A methionine in a loop of the target, a cytochrome c5 family protein from Sedimenticola sp., lay at the heart of this site, with several heavy-chain residues of an antibody Fv gathered around it. All structures and binding outcomes described here were computed predictions rather than experimental measurements.

Target sequence: MKKTIIALAAAGMVVFGMNAQARSGEDIYKTVCKNCHDAPMAAGVMAPEIGNKEQWAPRIAKGKDALYDVALHGSKVNPAMVARGTCADCSDDELKAAVDYMIDKSK

Starting Fv: VH: EVQLQQSGAELVRAGSSVKMSCKASGYTFTNFLMNWVKQRPGQGLEWIGYIYPFLDVIKYNEKFKGKTTLTVDKSSSTAYMQLRSLTSEDSAVYFCARLDLRSGSEGFDYWGQGTTLTVSS VL: DISMTQGTSSLSARLGDRVTISCRASQDVDNDLNWYQQKPDGTVSLLIYYASRLASGVPSRFSGSGSGTDYSLTISTLEQEDIATYFCQQLEDLPFTFGGGTKLEIK

Folding the sequences together gives this model.
Amino acid sequence: MKKTIIALAAAGMVVFGMNAQARSGEDIYKTVCKNCHDAPMAAGVMAPEIGNKEQWAPRIAKGKDALYDVALHGSKVNPAMVARGTCADCSDDELKAAVDYMIDKSK
Amino acid sequence: EVQLQQSGAELVRAGSSVKMSCKASGYTFTNFLMNWVKQRPGQGLEWIGYIYPFLDVIKYNEKFKGKTTLTVDKSSSTAYMQLRSLTSEDSAVYFCARLDLRSGSEGFDYWGQGTTLTVSS
Amino acid sequence: DISMTQGTSSLSARLGDRVTISCRASQDVDNDLNWYQQKPDGTVSLLIYYASRLASGVPSRFSGSGSGTDYSLTISTLEQEDIATYFCQQLEDLPFTFGGGTKLEIK
């Protein structure tokens, strides 16, 4: 009984601890942001397409803080760009990392 | 070669309705917002609203909600604006104008020629 | 609503003059500020977007400047074809709003 309980608790803690790590910006992009920021959906929802330098240049010129604000709070003018990309379990830092990933691919 | 061709001038009685059109050509109609703008003589420009043809989403300036209805016919690349319960305050030139929130030219880059509406009592 | 104020409703200048038209927003519009030209025949065209970027086909004598709440359109050397009314517009927040316009005339 003591050995079995300790083993299950240790296995559970290892698995749970691994799941607590922050996800990379690339991972968040691929699971949350890609649905709207990649072809073919980007055109229809008026989203800047990842990798498109012309579309991203005016946005990058506003600075990272402005882009982070849109990711966290949504667009005031484009209703398809909702707050947090609808990601209920993303941290602020994870969403900022996804923005950084999109900037790096689009500059 | 982008063109927005608006329907002709309208003279209508107060209390009636009018529907005007804006036919787009030279671009993929559903990839751009279609905006409508009102200009009364001696006054500035007022944004009425836009329609998002791909999603059929409409945003109105609250001042025009209840007065206006925006629609599109995707098959003919045509946007429509209907004005109801017309009064002399509705006498104006009405423009359609496209907007691309994706591109580096995030302005109303092409405008229709305008439709003049005159409301008679 | 963000209100846009153009301090001068009418302006007279001579051919070759440097002309500056001002626009003030009631709050920071983060350079989401455009300038339009309306010719006497009613034709409207985009001159400047994102405060300072020249729209396609616009002569280089036109320039835009400013930030925050205060913006300007400058015509470095006034030409006959520049007789028009000039409007600023913000695209930072809905409803999109325009300045009252500045009518430019040759004296």
């Amino acid at each position: 009984m003591k050995k079995t309980i300790i083993a299950l608790a240790a296995a559970g803690m290892v698995v749970f601890g691994m799941n607590a790590q922050a996800r990379s910006g690339e991972d968040i992009y691929k699971t949350v942001c890609k649905n709207c920021h990649d072809a073919p959906m980007a055109a229809g929802v008026m989203a800047p397409e990842i990798g498109n330098k012309e579309q991203w240049a005016p946005r990058i010129a506003k600075g990272k803080d402005a882009l982070y604000d849109v990711a966290l709070h949504g667009s005031k003018v484009n209703p398809a760009m909702v707050a947090r990309g609808t990601c209920a379990d993303c941290s602020d830092d994870e969403l900022k990392a996804a923005v950084d990933y999109m900037i790096d691919k689009s500059k | 070669e982008v063109q927005l061709q608006q329907s002709g001038a309208e003279l209508v009685r107060a209390g009636s309705s009018v529907k005007m059109s804006c036919k787009a050509s030279g671009y993929t109609f559903t990839n751009f917002l279609m905006n409508w703008v009102k200009q009364r003589p001696g006054q500035g420009l007022e944004w009425i609203g836009y329609i998002y043809p791909f999603l059929d989403v409409i945003k109105y300036n609250e001042k025009f909600k209840g007065k206006t209805t925006l629609t599109v016919d995707k098959s003919s690349s045509t946007a429509y604006m209907q004005l109801r319960s017309l009064t002399s305050e509705d006498s104006a030139v009405y423009f359609c104008a496209r907007l691309d929130l994706r591109s580096g030219s995030e302005g109303f880059d092409y405008w229709g020629q305008g439709t003049t509406l005159t409301v008679s009592s | 609503d963000i209100s846009m104020t153009q301090g001068t409703s009418s302006l007279s200048a001579r051919l070759g003059d440097r002309v500056t038209i001002s626009c003030r927003a009631s709050q920071d519009v983060d350079n989401d500020l455009n300038w339009y030209q309306q010719k006497p025949d009613g034709t409207v065209s985009l001159l400047i977007y994102y405060a300072s970027r020249l729209a396609s086909g616009v002569p280089s004598r036109f320039s835009g400047s400013g930030s925050g709440t205060d913006y300007s359109l400058t015509i470095s050397t006034l030409e006959q074809e520049d007789i028009a009314t000039y409007f600023c517009q913000q695209l930072e927040d809905l409803p999109f709003t325009f300045g009252g316009g500045t009518k430019l005339e040759i004296k």

Numbering runs sequentially along each chain. Antibody residues are marked heavy or light, and all others, including that methionine, Met46, are the target's. Each variant was compared with the parent, the best design up to that point.

The first variant combined heavy Tyr50→Ser and heavy Lys59→Arg. The tyrosine had hydrogen-bonded to the Val77 backbone, and the lysine had rested against Pro79. The modelled interaction became far weaker. No reliable placement emerged, perhaps because serine was too short to reach Val77, although the arginine may also have contributed.

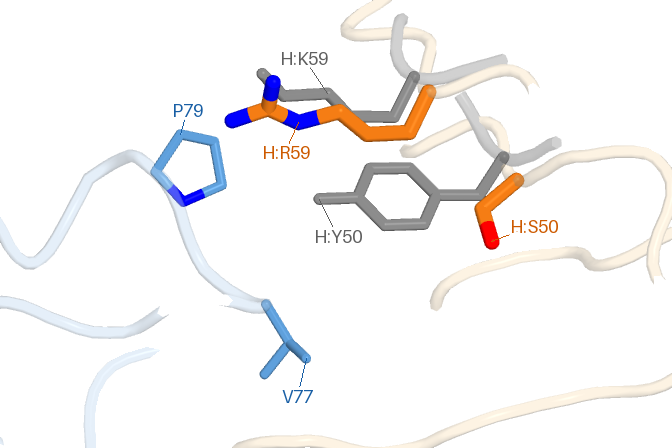
Heavy Tyr50→Ser and Lys59→Arg near Val77 and Pro79, with old side chains gray, new ones orange and target residues blue. Each close-up shows one of several predicted models, with close polar atoms joined by dashes; the discussion ignores those that don't recur across predictions.

Heavy Arg102→Asp replaced a CDR-H3 residue that lay along Ala42, Ala43, Met46, Ala47 and Gln55, formed a salt bridge with Glu49, and hydrogen-bonded to the Ala47 backbone and, through its own backbone, to Arg59. This variant was far inferior by the score. Its binding mode was uncertain, but a carboxylate plausibly suited neither the nonpolar neighbors nor the acidic Glu49.

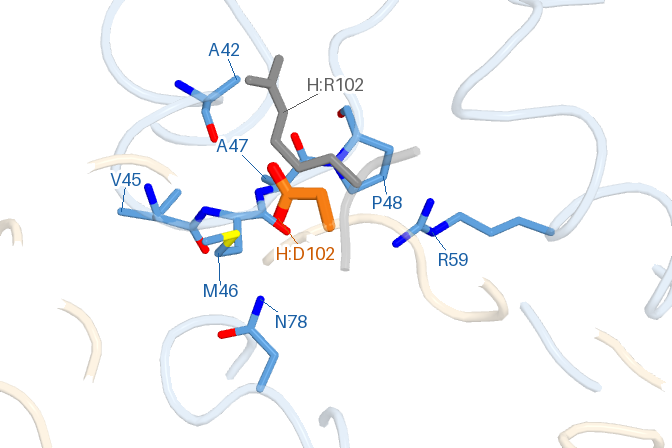
Heavy Arg102→Asp laid onto the parent's pose, near Met46, Ala47 and Arg59.

Heavy Phe32→Tyr came with heavy Tyr52→Phe. The phenylalanine had only grazed Met46, while the tyrosine had packed against Val45 and Met46 and hydrogen-bonded to their backbone. The modelled interaction strengthened, and this variant became the parent. Heavy Tyr32 remained peripheral, but heavy Phe52 added Pro79 to its packing, heavy Phe54 reached Val45, and heavy Leu55 met Ala80. Broader nonpolar contact may have outweighed losing the hydroxyl's bonds and heavy Arg102's links to Ala47 and Glu49.

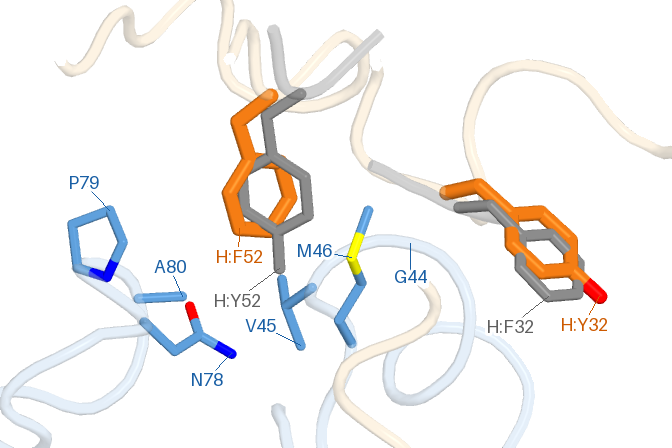
Heavy Tyr52→Phe and Phe32→Tyr with Val45, Met46 and Pro79.

Light Asp30→Gln altered a residue lying against Lys62. The result was superior by the score and was carried forward. The glutamine only brushed Lys62 and Ala66, which hardly explained the gain. Elsewhere, heavy Arg102 recovered its bonds to Ala47 and Glu49.

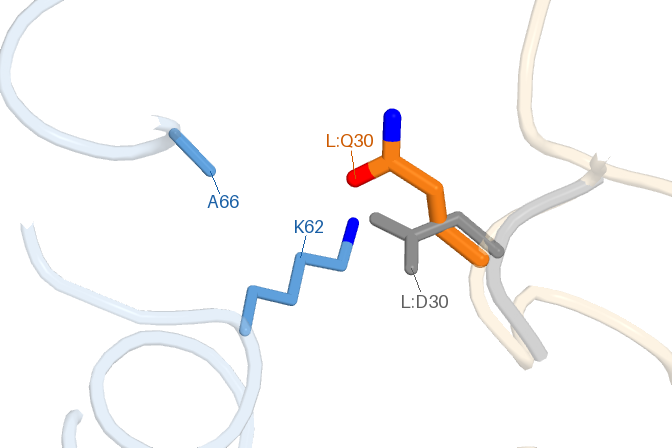
Light Asp30→Gln beside Lys62 and Ala66.

Heavy Glu106→Gln removed a salt bridge with Arg59, while light Arg53→Ser shortened a residue that skimmed Pro58. The modelled interaction grew stronger, and both mutations were kept. Neither new residue touched the target consistently, so the contacts left the reason open.

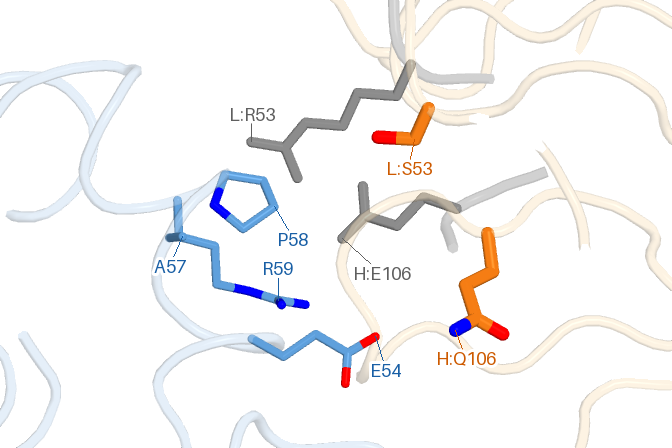
Heavy Glu106→Gln and light Arg53→Ser near Pro58 and Arg59.

Heavy Arg102→Ser was paired with light Asp93→Ser. The arginine still spanned Ala43, Met46, Ala47 and Gln55 and bonded to Glu49 and Arg59, and the aspartate leaned on Lys76. This variant proved superior by the score and became the parent. Heavy Ser102 hydrogen-bonded to Gln55, formed a backbone-to-backbone bond with Met46 and retained the bond to Arg59, while light Ser93 stayed against Lys76. The backbones of heavy Gly104 and Ser105 now bonded to Glu54. A smaller residue may have let CDR-H3 settle closer, though the two mutations' effects were not separated.

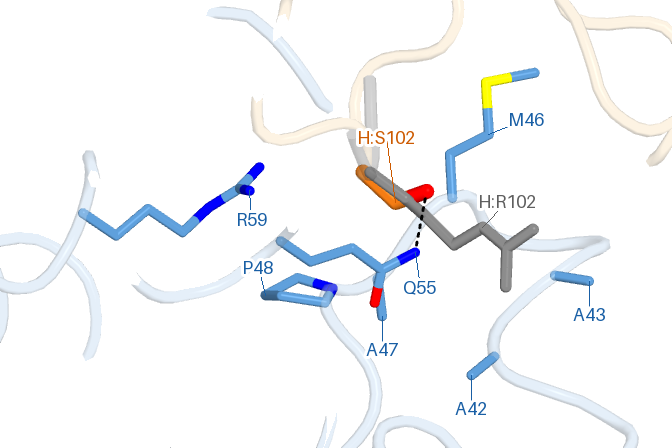
Heavy Arg102→Ser among Met46, Ala47, Gln55 and Arg59.

Heavy Asn31→Ile and light Phe96→Ile changed residues touching Ala43 and Val77, respectively. The modelled interaction weakened sharply. No dependable complex was predicted. Removing the aromatic ring from beside Val77 was one possible cause, and β-branching next to Ala43 another.

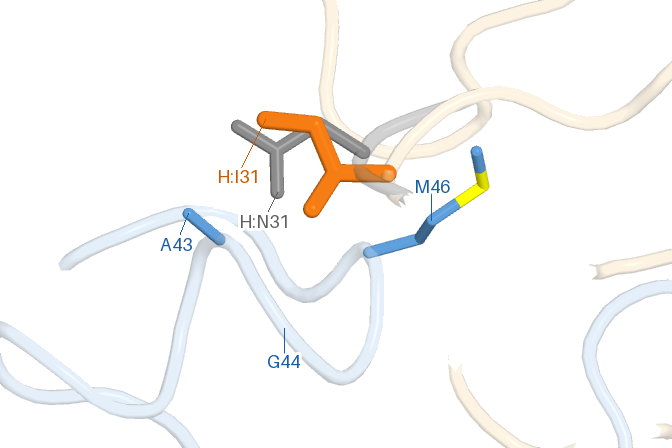
Heavy Asn31→Ile near Ala43, Gly44 and Met46.

Heavy Ser102→Ile replaced the residue bonded to Met46, Gln55 and Arg59, and light Ser93→Asp restored the original neighbor of Lys76. By the score, the pair was far inferior. The aspartate still met Lys76, and the isoleucine packed against Met46, Ala47, Pro48 and Gln55 but made none of the serine's hydrogen bonds. Heavy Gly104 also lost Glu54, suggesting that nonpolar bulk could not replace the loop's polar contacts.

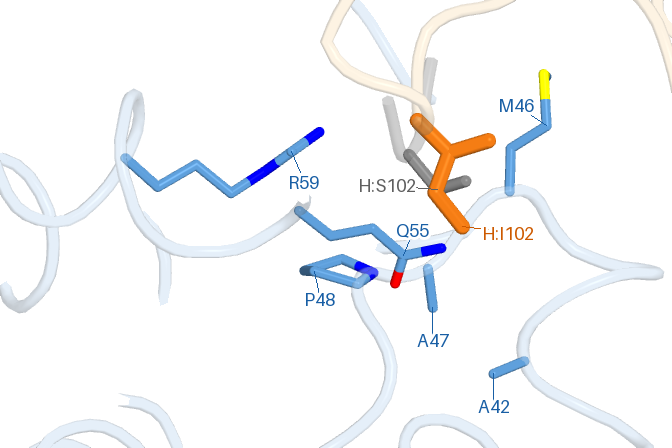
Heavy Ser102→Ile against Met46, Ala47, Pro48 and Gln55.

Heavy Ser102→Gly removed the same serine side chain, while heavy Gly104→Asn added one where the backbone bonded to Glu54. The modelled interaction got weaker. Heavy Gly102 made backbone bonds to Met46, Gln55 and Arg59 but lost the packing. Heavy Asn104 rested on Glu54 and Pro58, and neither it nor heavy Ser105 bonded to Glu54, so the loop had probably shifted.

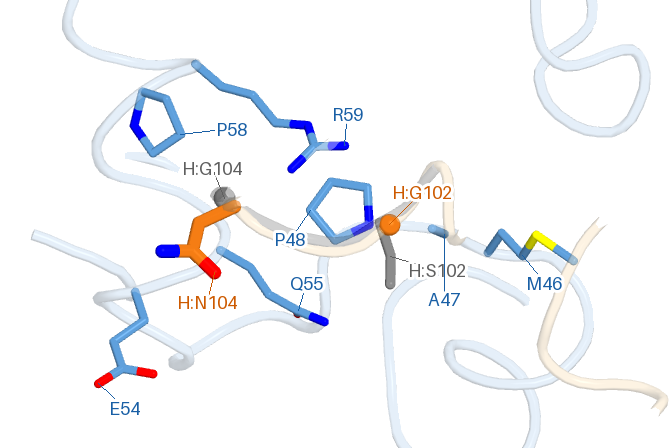
Heavy Ser102→Gly and Gly104→Asn with Met46, Glu54, Gln55 and Pro58.

Heavy Asn31→His revisited the contact with Ala43. The score was essentially unchanged, and the parent was retained. Histidine touched the same alanine, apparently serving about as well as asparagine.

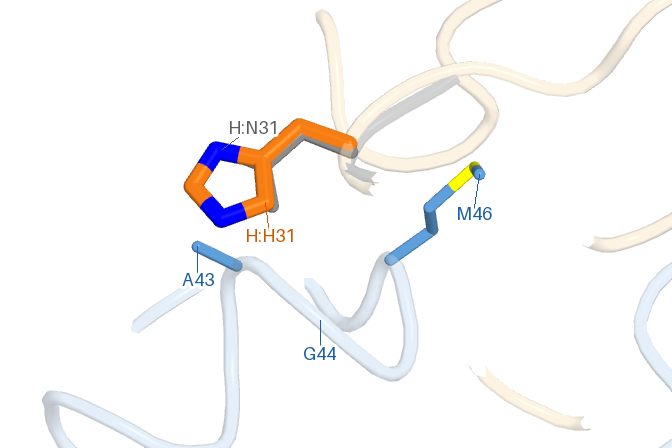
Heavy Asn31→His beside Ala43.

Heavy Thr30→Tyr and heavy Tyr32→Phe changed two residues that grazed Met46, the threonine also brushing Gly44. A much weaker modelled interaction followed. Heavy Tyr30 found no lasting partner, and heavy Phe32 remained marginal. Heavy Asn31 lost Ala43, heavy Phe54 lost Met41, and heavy Phe52 traded Pro79 for Gly44, hinting that these fringe positions helped to align their neighbors.

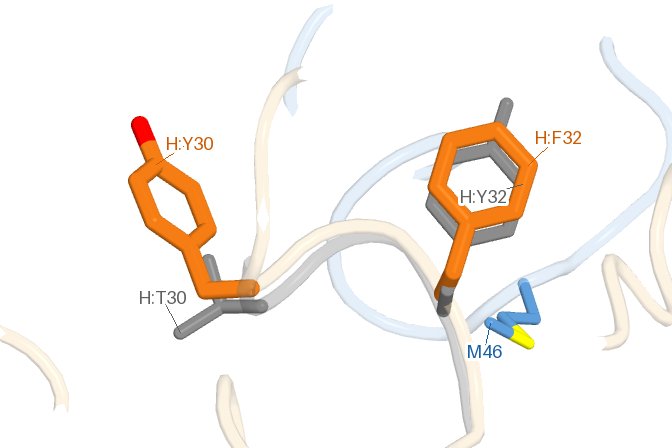
Heavy Thr30→Tyr and Tyr32→Phe near Met46.

Heavy Ser102→Lys lengthened the residue bonded to Met46, Gln55 and Arg59, and light Leu94→Phe enlarged one packed against Val77. The variant ranked far below the parent by the score. It had no trustworthy pose. Since arginine had fitted at heavy 102, length and positive charge alone were unlikely explanations, and crowding at Val77 may have mattered.

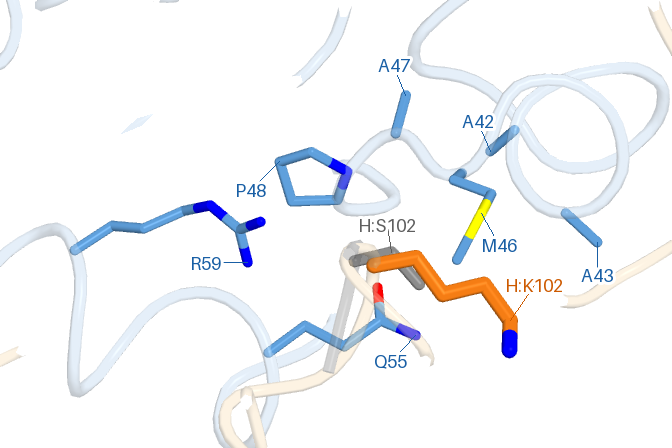
Heavy Ser102→Lys near Met46, Gln55 and Arg59.

Heavy Leu101→Ile reshaped a residue that touched Met46, Val77 and Asn78 and bonded to Arg59 through its backbone. It came with heavy Gly104→Asp, at the bond to Glu54. The modelled interaction was greatly weakened. With no convincing placement to inspect, either altered branching or an acid facing Glu54 could have been responsible.

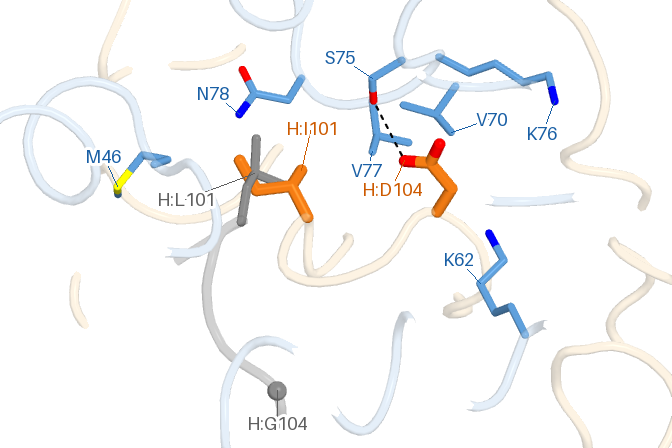
Heavy Leu101→Ile and Gly104→Asp, with Met46, Val77 and Asn78 among the target residues shown.

Heavy Leu99→Phe enlarged a residue at the edge of Met46, and heavy Gly104→Ser again altered the partner of Glu54. The score marked this variant as far inferior. Heavy Phe99 still only skimmed Met46, while heavy Ser104 brushed Pro58 and Arg59 without bonding to Glu54. Contacts with Met41, Ala43 and Pro79 also disappeared, suggesting a shifted fit that a new backbone bond from light Leu94 to Lys76 did not offset.

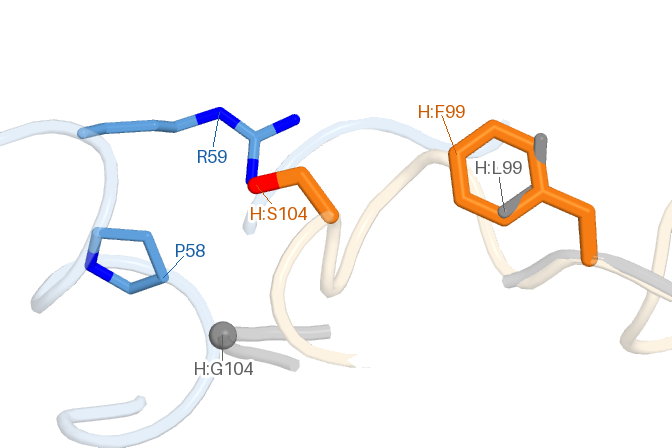
Heavy Gly104→Ser and Leu99→Phe with Pro58 and Arg59, the parent laid onto the variant's pose.

Heavy Ser103→Ile changed a residue in faint contact with Glu54, Gln55 and Arg59, while light Asp32→Ser removed a salt bridge with Lys62. The modelled interaction became much weaker. Light Ser32 hydrogen-bonded to Lys62 instead, and heavy Ile103 added no real contact. Heavy Gly104 and Ser105 both lost Glu54, so a disturbed loop and the missing charge pair may each have contributed.

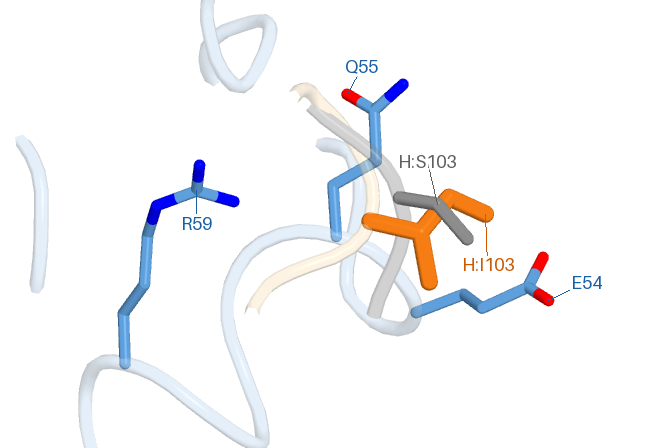
Heavy Ser103→Ile near Glu54, Gln55 and Arg59.

The best design was therefore the parent from the sixth variant, carrying heavy Phe32→Tyr, Tyr52→Phe, Arg102→Ser and Glu106→Gln with light Asp30→Gln, Arg53→Ser and Asp93→Ser. It was far superior to the start by the score, and its interface was predicted with confidence.

Final Fv: VH: EVQLQQSGAELVRAGSSVKMSCKASGYTFTNYLMNWVKQRPGQGLEWIGYIFPFLDVIKYNEKFKGKTTLTVDKSSSTAYMQLRSLTSEDSAVYFCARLDLSSGSQGFDYWGQGTTLTVSS VL: DISMTQGTSSLSARLGDRVTISCRASQDVQNDLNWYQQKPDGTVSLLIYYASSLASGVPSRFSGSGSGTDYSLTISTLEQEDIATYFCQQLESLPFTFGGGTKLEIK

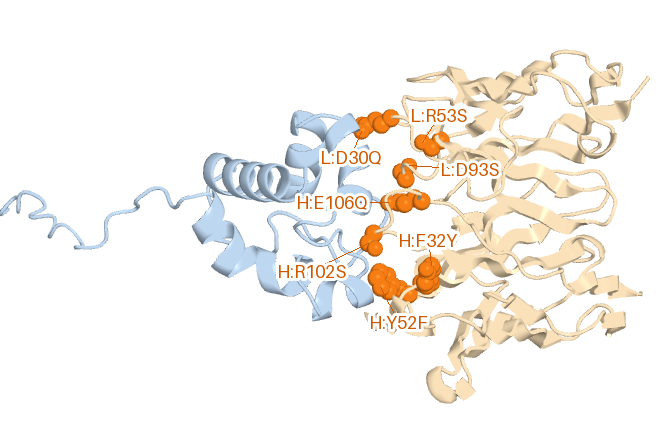
The final complex, with the target pale blue, the Fv pale orange and side chains that differ from the start as orange spheres.

For this target, the predictions favored nonpolar side chains around Val45, Met46, Val77 and Pro79, supplied by heavy Leu33, Phe52, Phe54 and Leu101 and light Leu94 and Phe96, with heavy Tyr50 bonding to the Val77 backbone. Against Glu54, Gln55 and Arg59, they favored a CDR-H3 with small, hydrogen-bonding residues, notably serine at heavy 102 and glycine at heavy 104. Acidic light Asp32 and Glu92 complemented Lys62 and Lys76, although not every salt bridge was needed, and heavy 31 accepted asparagine or histidine.

The clearest thing to avoid was aspartate at heavy 102. The predictions also disfavored β-branched residues at heavy 101 to 103, side chains at heavy 104 and changes to the residues around Val77, though those lessons came from paired mutations and are less certain.